# Mutating an antibody Fv against a DUF2188 domain-containing protein

The target, a DUF2188 domain-containing protein: MSNKERKIYHVTKDGDQWKVKSPSNQRASGRHEKKQQAIEQARDLAKSQDFSQVIVHGLDGRIQNEWTYGKDPYPPKG

The starting antibody Fv: VH: QVQLVQSGSEVKKPGASVTVSCKASGYTFTRNLIHWVRQAPGQGLEWIGWIYPPDGFVNYGQKFEDRVSMTRETSISTAYMELRSLRSDDTAVYYCLTYPVERGRLRDYWGQGTLVTVSS VL: DIQMTQSPSTLSASVGDRVTITCRASQTVNNYLAWYQQKPGKAPNILIYKASNLANGVPARFSGGGSGTEFTLTISGLQPDDFATYYCQQYDSLPLTFGQGTKVEIK

Predicted starting complex, target first:
């Protein structure tokens, strides 16, 4: 049963800005003019969590970048 | 072989809601976004939104944000799109699609489409 | 929203012709531009991604060009299977947006 074990911060380009958001939050964690600024915020937020990821989405459906912080108690099954 | 199988066609009245399902097989459901796109009869394509199955992260087109909900059930590799407060101009074929990670060149996989007809 | 405008809306061509479809974005989309083909009664399928890369299984007679705000799809040596509607789509920023389509018809 996977539950609460992983906080994921998503980085997406929304209009002219790069948005940082997690589904567990009602509001975006930040909006930035530059991609790298959004990545830096997302990674800083993730590092403060017990187990977390940062995912930069390519809007073609591919993940452009991914970072994982802490220990994954339920490794991906496939 | 990657396959997306959608639920069957629906006829609805204005003001109702519809949910279209999209069952995926042949690839890792939890590593790929599912997009939803619609096409009104004789018209072009319109992006509705996408969902990231592992945590349910969604992004909706602004036009749909107040009326659409996208969810998934990872245990059965199925995505869902609900559209509420239907209007006649929501009549369209609704597609799910994905771009599974594969070696080499990109490929898309689309569901067969679900016709939703909204009429009095 | 980034508006995508295709031209022409319809073109008539013969088997063997070279055809070019143009797509213009209302602001730069860098090279995050895809082309799709759709036949009547069927779902679309991707032909080109990242402006010029052939998608898996797409014949070499299809090619993409351009960057920024101006893009082209070229079909060299049109085949009977190529009479269809073509859509460009930007995926540089949300929301994803499509062009209005270009129908390629038999002359």
């Amino acid at each position: 049963m996977s539950n609460k074990e992983r906080k994921i911060y998503h980085v997406t380009k929304d209009g002219d800005q790069w948005k940082v958001k997690s589904p567990s939050n009602q509001r975006a964690s930040g909006r930035h003019e530059k991609k790298q600024q959004a990545i830096e915020q997302a990674r800083d937020l993730a590092k403060s969590q017990d187990f977390s990821q940062v995912i930069v989405h390519g809007l073609d459906g591919r993940i452009q970048n991914e970072w994982t912080y802490g220990k994954d108690p339920y490794p991906p099954k496939g | 072989q990657v396959q997306l199988v959608q639920s069957g066609s629906e006829v609805k009245k204005p003001g109702a809601s519809v949910t279209v399902s999209c069952k995926a097989s042949g690839y890792t459901f939890t590593r790929n976004l599912i997009h939803w796109v619609r096409q009104a009869p004789g018209q072009g394509l319109e992006w509705i939104g996408w969902i990231y199955p592992p945590d349910g992260f969604v992004n909706y087109g602004q036009k749909f944000e107040d009326r659409v909900s996208m969810t998934r059930e990872t245990s059965i590799s199925t995505a869902y799109m609900e559209l509420r407060s239907l209007r006649s101009d929501d009549t369209a074929v609704y597609y799910c699609l994905t771009y599974p990670v594969e070696r080499g060149r990109l490929r898309d996989y689309w569901g067969q489409g679900t016709l939703v007809t909204v009429s009095s | 929203d980034i508006q995508m405008t295709q031209s022409p809306s319809t073109l008539s061509a013969s088997v063997g012709d070279r055809v070019t479809i143009t797509c213009r974005a209302s602001q730069t989309v860098n090279n995050y531009l895809a082309w799709y083909q759709q036949k009547p009664g069927k779902a679309p399928n991707i032909l080109i991604y990242k402006a010029s890369n052939l998608a898996n299984g797409v014949p070499a007679r299809f090619s993409g060009g351009g960057s920024g705000t101006e893009f082209t799809l070229t079909i060299s040596g049109l085949q009977p299977d190529d009479f269809a509607t073509y859509y460009c789509q930007q995926y540089d920023s949300l929301p994803l947006t499509f062009g209005q389509g270009t129908k390629v018809e038999i002359k």

The site combines target strands, carrying I8, H10, T12, K13, I55 and H57, with a loop from G58 to I63. Initially, heavy-chain CDR-H2 covers the strands, while light-chain CDR-L3 meets target K13, G15, L59 and D60. Numbering is sequential along each chain, not by an antibody scheme.

Nothing here is measured; every structure and outcome is a prediction. Each trial is compared with its parent, the best design so far.

## Heavy-chain Y52→F, P54→L, V101→I; light-chain S93→N

What comes of a more hydrophobic CDR-H2, with two mutations elsewhere?

Predicted affinity rises, and this becomes the parent. Heavy-chain F52 keeps the tyrosine's contacts with target H10, I55 and H57 and adds I63, while heavy-chain L54 reaches target I8. Light-chain N93 hydrogen-bonds to the target G15 backbone, though light-chain L94 loses its backbone bond to target K13. Heavy-chain R31 gains a salt bridge to target E66; heavy-chain I101 makes no lasting contact. Covering nonpolar surface may help, but no mutation is isolated.

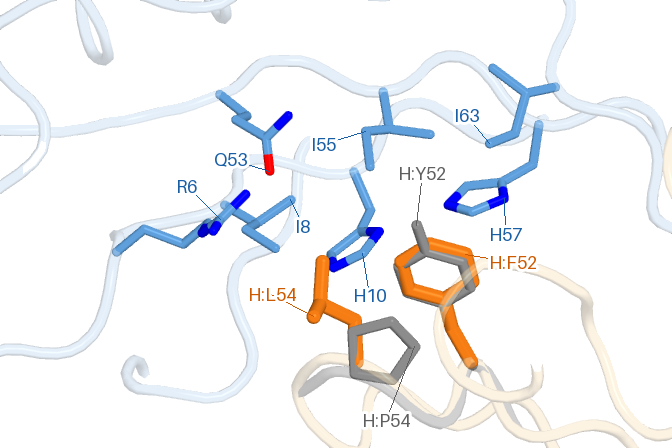
Heavy-chain Y52→F and P54→L near target I8, H10, I55, H57 and I63, with old side chains gray, new ones orange and target residues blue. Here and below, any dashes link polar atoms that lie close in one sampled model; the discussion ignores those that don't recur across predictions.

## Heavy-chain N59→L; light-chain L96→V

Does replacing an amide and shortening a leucine matter?

The design ranks about the same, so the parent stays. Heavy-chain 59 loses its hydrogen bond to target K19, and light-chain 96 now only grazes target L59. Heavy-chain F52 leaves target I63, but a new bond from heavy-chain H35 to the target D60 backbone may compensate.

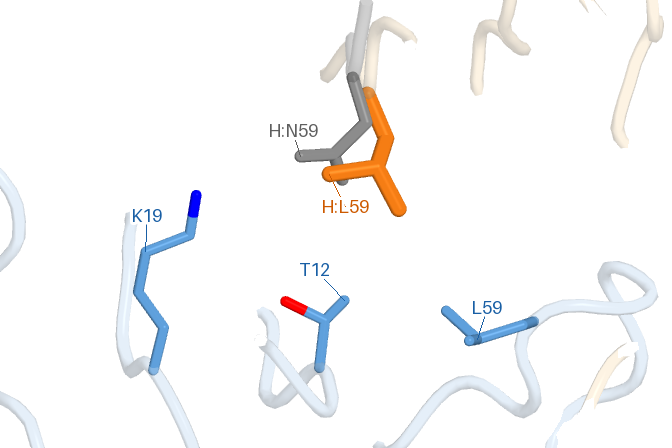
Heavy-chain N59→L beside target T12, K19 and L59.

## Heavy-chain L33→F, F57→L; light-chain Y91→N, D92→S

What if one ring is added while two rings and a charge go?

Predicted affinity falls sharply. In the parent, heavy-chain L33 meets target G61, heavy-chain F57 covers target H10, T12, K21 and P23, light-chain Y91 lies against target L59 and D60, and light-chain D92 pairs with target K13. The variant cannot be placed reliably, so crowding and lost contacts are only possible explanations.

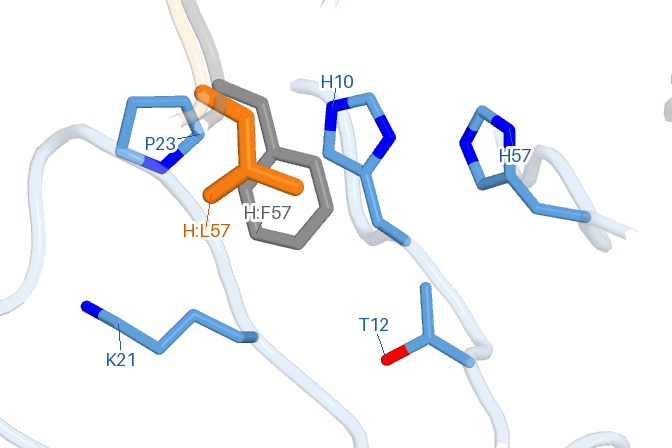
Heavy-chain F57→L with target H10, T12, K21 and P23.

## Heavy-chain T30→I, L33→S

How does CDR-H1 fare with these opposite changes in polarity?

It yields a far better predicted binder, and both mutations carry forward. Where leucine only rested against target G61, heavy-chain S33 also hydrogen-bonds to its backbone. Heavy-chain H35 and W50 gain bonds to the backbones of target D60 and L59, respectively, while contacts fade elsewhere, including heavy-chain N59's bond to target K19. Since heavy-chain 30 stays off the target, a plausible reading is that the small serine lets the target loop settle closer.

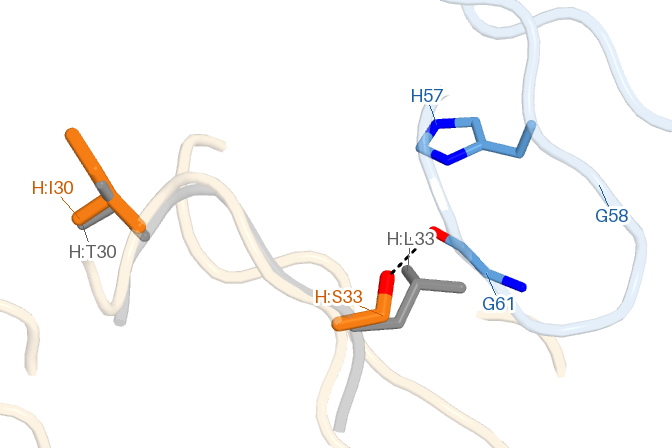
Heavy-chain L33→S and T30→I with target H57, G58 and G61.

## Heavy-chain H35→R, L54→Y, Y99→E, L106→Y

What do two new charges and two new tyrosines bring?

Predicted affinity decreases. Heavy-chain R35 and E99 add salt bridges to target D60 and R62, respectively, heavy-chain Y54 bonds to the target R6 backbone, and heavy-chain Y106 stays on target R62. However, R35 also sits near that positive arginine, the pose shifts, and heavy-chain S33 loses its packing against target G61. These costs may outweigh the new pairs.

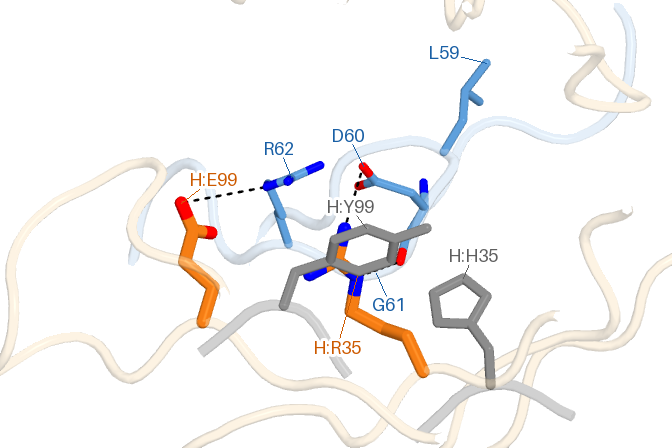
Heavy-chain H35→R and Y99→E beside target L59, D60, G61 and R62.

## Heavy-chain P100→L; light-chain N31→T, L33→A, Y91→L

Do these mutations across three loops move the ranking?

Predicted affinity is essentially unchanged, and none is kept. Light-chain L91 lies against target D60, whereas the tyrosine only brushed target L59. Heavy-chain Y99, L100 and I101 pick up contacts with target R62, and the CDR-L1 positions remain uninvolved. The added contacts bring no evident benefit.

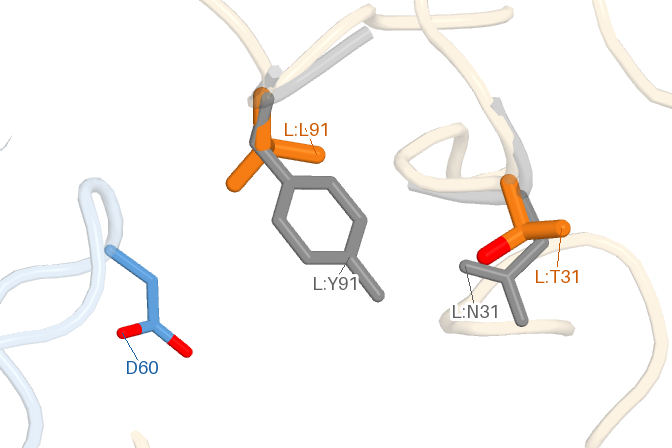
Light-chain Y91→L and N31→T with target D60.

## Light-chain V29→I, N31→T, Y91→L

Does the same leucine behave differently in other company?

Again the variant ranks level with the parent, which stays. Light-chain L91 meets target D60, and light-chain 29 and 31 remain off the target. Heavy-chain F57 reaches target H57 and light-chain N93 bonds to the target G15 backbone, without apparent gain.

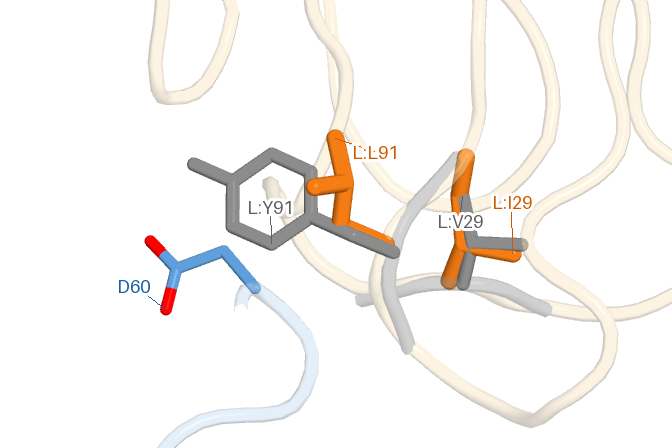
Light-chain Y91→L and V29→I with target D60.

## Heavy-chain F52→V, Y99→Q; light-chain D92→A

What happens when three side chains shrink?

The design ranks far worse. Heavy-chain V52 keeps target H10 and H57 but loses I55 and I63. Heavy-chain Q99 only skims target R62, where the tyrosine packed, and light-chain A92 loses both the salt bridge and the backbone bond to target K13. Any of these losses could contribute.

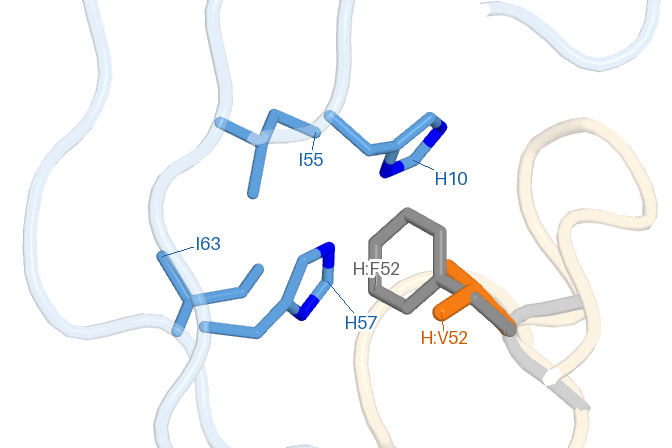
Heavy-chain F52→V among target H10, I55, H57 and I63.

## Heavy-chain F52→L, D55→S, E102→N

How does leucine fare at position 52, with two acids neutralized?

Predicted affinity falls steeply. Heavy-chain L52 holds target H57 and I63 but releases H10 and I55. Heavy-chain S55 still hydrogen-bonds to target H10 but no longer packs against it or P23, and heavy-chain Y99 and N102 lose touch with target R62. A flat ring may span this patch better than a branched side chain.

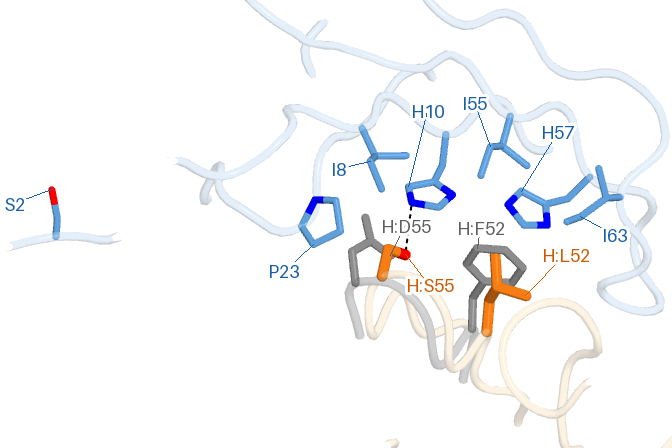
Heavy-chain F52→L and D55→S near target I8, H10, P23, I55, H57 and I63.

## Heavy-chain F52→L, D55→E; light-chain N93→P, L94→I

What if that leucine comes with a longer acid and an altered CDR-L3?

This is a much poorer predicted binder, with no dependable pose. The mutations affect both the heavy-chain pair around target H10 and the light-chain pair near target L59. Glutamate may overshoot aspartate's hydrogen bond, and proline removes a backbone NH, but neither explanation can be checked.

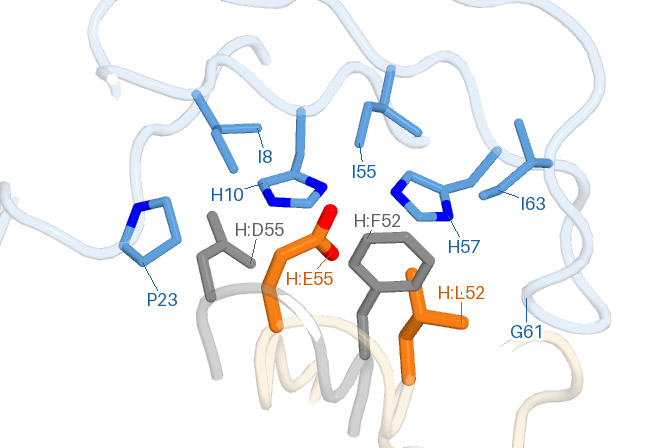
Heavy-chain D55→E and F52→L with target I8, H10, P23, I55 and H57.

## Heavy-chain H35→N; light-chain L96→F

What follows from one smaller and one larger side chain beside the target loop?

The variant ranks worse. Heavy-chain N35 preserves the bond to the target D60 backbone but loses histidine's packing there. Light-chain F96 touches target D60 as well as L59, and light-chain D92 loses its backbone bond to target K13. The bulkier ring may nudge CDR-L3 out of place.

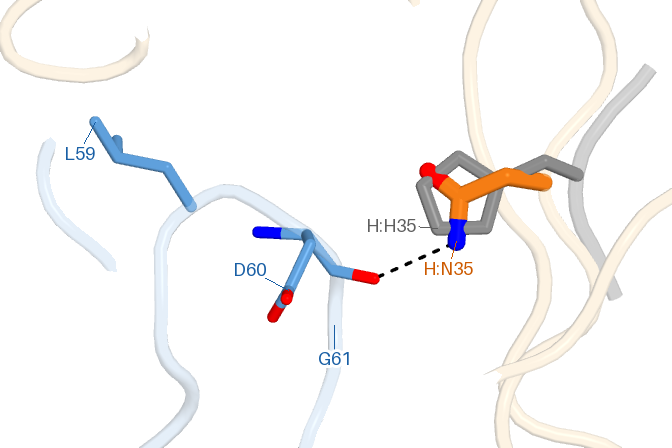
Heavy-chain H35→N beside target L59, D60 and G61.

## Heavy-chain F52→Q, L54→E; light-chain D92→L

What if CDR-H2 becomes more polar and CDR-L3 less so?

Predicted affinity decreases greatly, and the modelled complex is too uncertain to read. In the parent, heavy-chain F52 and L54 cover target isoleucines, and light-chain D92 pairs with target K13. Polar groups probably suit those isoleucines poorly, and leucine cannot form a salt bridge.

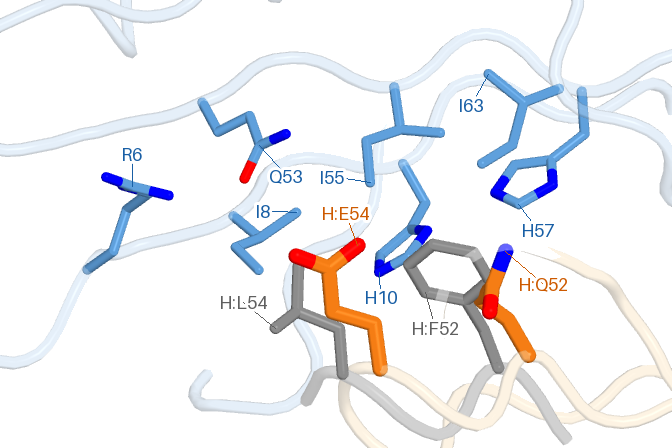
Heavy-chain F52→Q and L54→E with target I8, H10, I55, H57 and I63.

## Heavy-chain F52→Y, L54→P; light-chain N93→S

What does restoring three starting residues do?

The result ranks far worse. Heavy-chain P54 scarcely reaches target I8, light-chain S93 loses a faint contact with target G15, and light-chain D92 loses its backbone bond to target K13. Heavy-chain Y52 touches the same residues as phenylalanine, including target I63, so that contact does not explain the difference. The three positions evidently matter as a group, even with heavy-chain I101 retained.

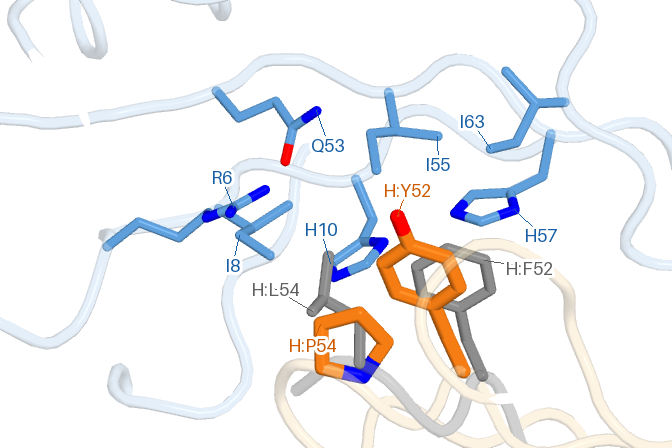
Heavy-chain F52→Y and L54→P near target I8, H10, I55, H57 and I63.

## Heavy-chain P100→D, I101→D, L106→I; light-chain L96→E

How does the site receive three more acids and an isoleucine?

Predicted affinity falls a long way. Heavy-chain D101 gains a salt bridge to target R62, heavy-chain I106 keeps leucine's contact there, and heavy-chain D100 finds no partner. Light-chain E96 gives up close packing on target L59 and lies near D60. Placing an acid between a nonpolar group and another acid may cost more than the bridge returns.

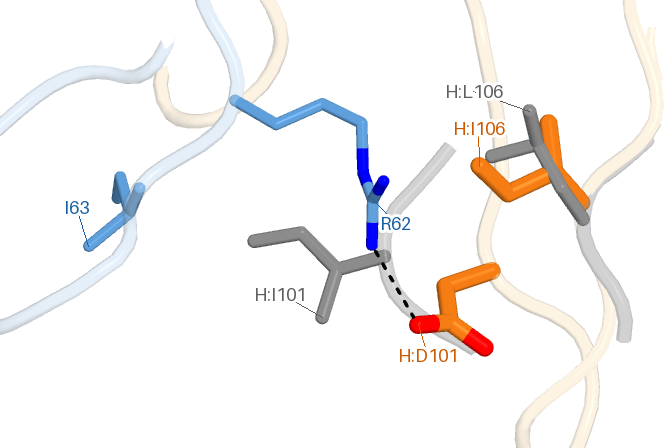
Heavy-chain L106→I and I101→D with target R62 and I63.

## Heavy-chain R103→T; light-chain Y91→F

Does removing a charge and a hydroxyl make a difference?

Predicted affinity holds about steady, and the parent remains. Heavy-chain 103 has no stable contact in either form. Light-chain F91 rests against target D60, as leucine did, suggesting a tolerant position.

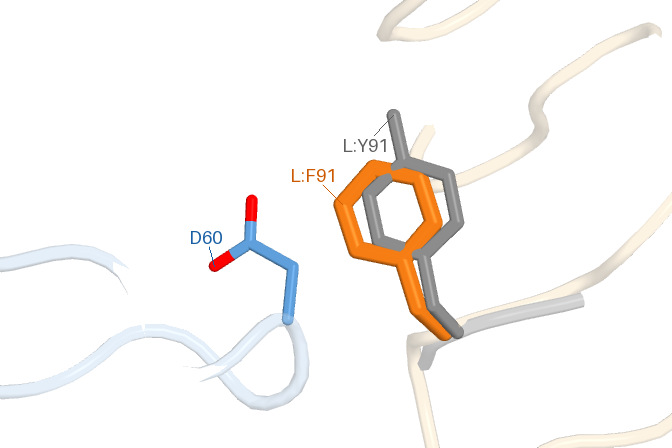
Light-chain Y91→F beside target D60.

## Heavy-chain S33→H, D55→L; light-chain L96→I

What happens when histidine, leucine and isoleucine take these places?

The variant is a far poorer predicted binder and has no trustworthy pose. Heavy-chain L55 cannot reproduce aspartate's hydrogen bond to target H10, and heavy-chain H33 may be too large beside target G61. The effect on light-chain 96's contact with target L59 is unknown.

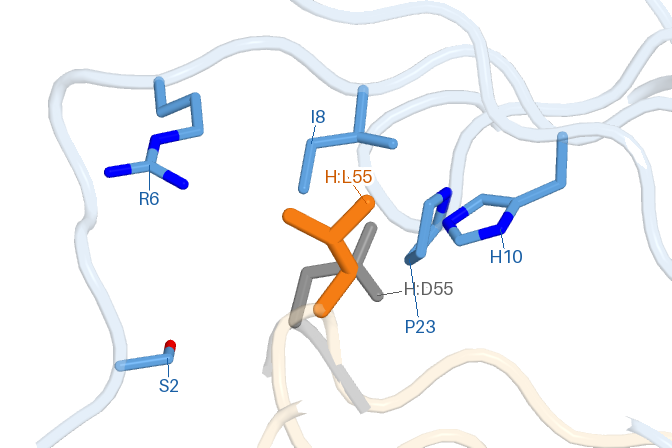
Heavy-chain D55→L, laid onto the parent's pose, near target I8, H10 and P23.

## Heavy-chain R31→S, S33→I, G56→A; light-chain N93→I

How do two isoleucines fare alongside a new serine and alanine?

Predicted affinity decreases sharply. Heavy-chain S31 loses the salt bridge to target E66. Heavy-chain I33, like the starting leucine, touches target G61 without bonding to it. Heavy-chain A56 and light-chain I93 shed marginal contacts, and light-chain D92 loses its backbone bond to target K13. The missing polar interactions are a likely cause.

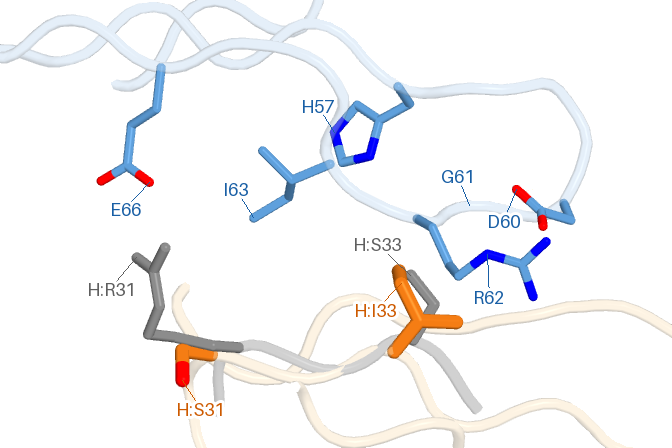
Heavy-chain S33→I and R31→S with target G61, I63 and E66.

## Light-chain Y32→E, Y91→L, L94→F

What results from replacing two tyrosines and adding a phenylalanine?

Predicted affinity increases, and all three mutations are kept. Light-chain F94 takes over leucine's contact with target L59, light-chain L91 meets target D60, and light-chain E32 stays off the target. Heavy-chain F57 reaches target H57, heavy-chain Y99 gains a backbone bond to target R62, and light-chain N93 bonds to the target G15 backbone. Those gains also appeared in neutral trials containing Y91→L, so the contacts leave the improvement unexplained; F94, E32 or the combination may be responsible.

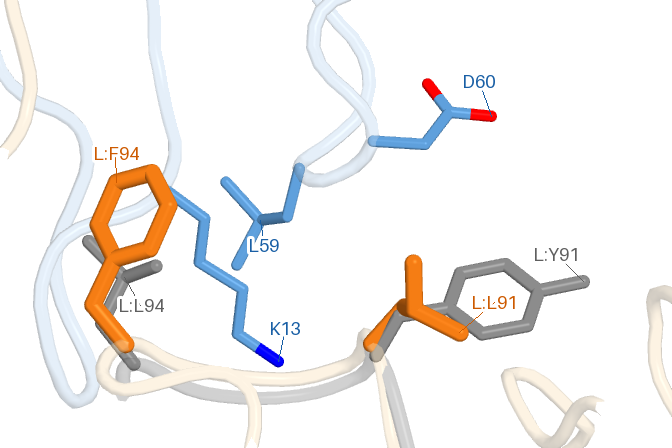
Light-chain L94→F and Y91→L beside target K13, L59 and D60.

## The resulting design

The best design carries heavy-chain T30→I, L33→S, Y52→F, P54→L and V101→I, with light-chain Y32→E, Y91→L, S93→N and L94→F. It ranks far better than the start, and its interface is predicted with confidence.

Its sequence: VH: QVQLVQSGSEVKKPGASVTVSCKASGYTFIRNSIHWVRQAPGQGLEWIGWIFPLDGFVNYGQKFEDRVSMTRETSISTAYMELRSLRSDDTAVYYCLTYPIERGRLRDYWGQGTLVTVSS VL: DIQMTQSPSTLSASVGDRVTITCRASQTVNNELAWYQQKPGKAPNILIYKASNLANGVPARFSGGGSGTEFTLTISGLQPDDFATYYCQQLDNFPLTFGQGTKVEIK

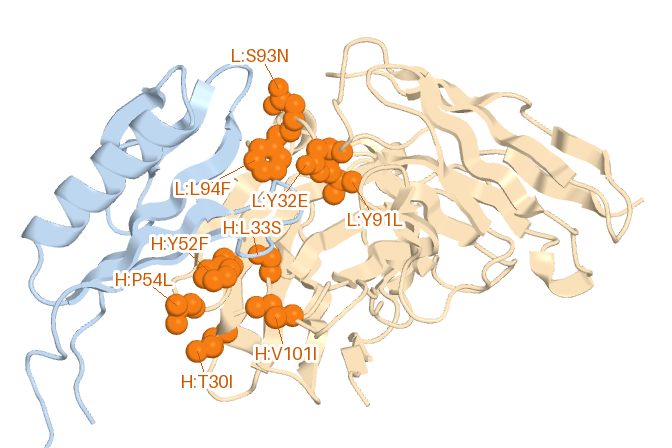
The whole final complex, with the target pale blue, the binder pale orange and side chains that differ from the start as orange spheres.

## What this target wants from a binder

Because mutations come in groups, preferences at single positions are inferences. Over the target strands, the predictions favor aromatic and nonpolar cover from heavy-chain W50, F52, L54 and F57, with heavy-chain D55 hydrogen-bonding to target H10.

At the target loop, they favor backbone recognition: a small, polar heavy-chain S33 at target G61, supported by heavy-chain H35 and W50. Light-chain F94 and L96 supply hydrophobic packing for target L59, and heavy-chain Y99 and L106 lie against target R62. Around the edges, heavy-chain R31 pairs with target E66, light-chain D92 with target K13, and light-chain N93 bonds to target G15. Light-chain 91 accepts tyrosine, phenylalanine or leucine.

The predictions disfavor designs with bulk at heavy-chain 33, smaller or more polar residues at heavy-chain 52, replacement of heavy-chain D55 or light-chain D92, or an acid at light-chain 96. Around target D60 and R62, they favor close fit and backbone hydrogen bonds over additional salt bridges.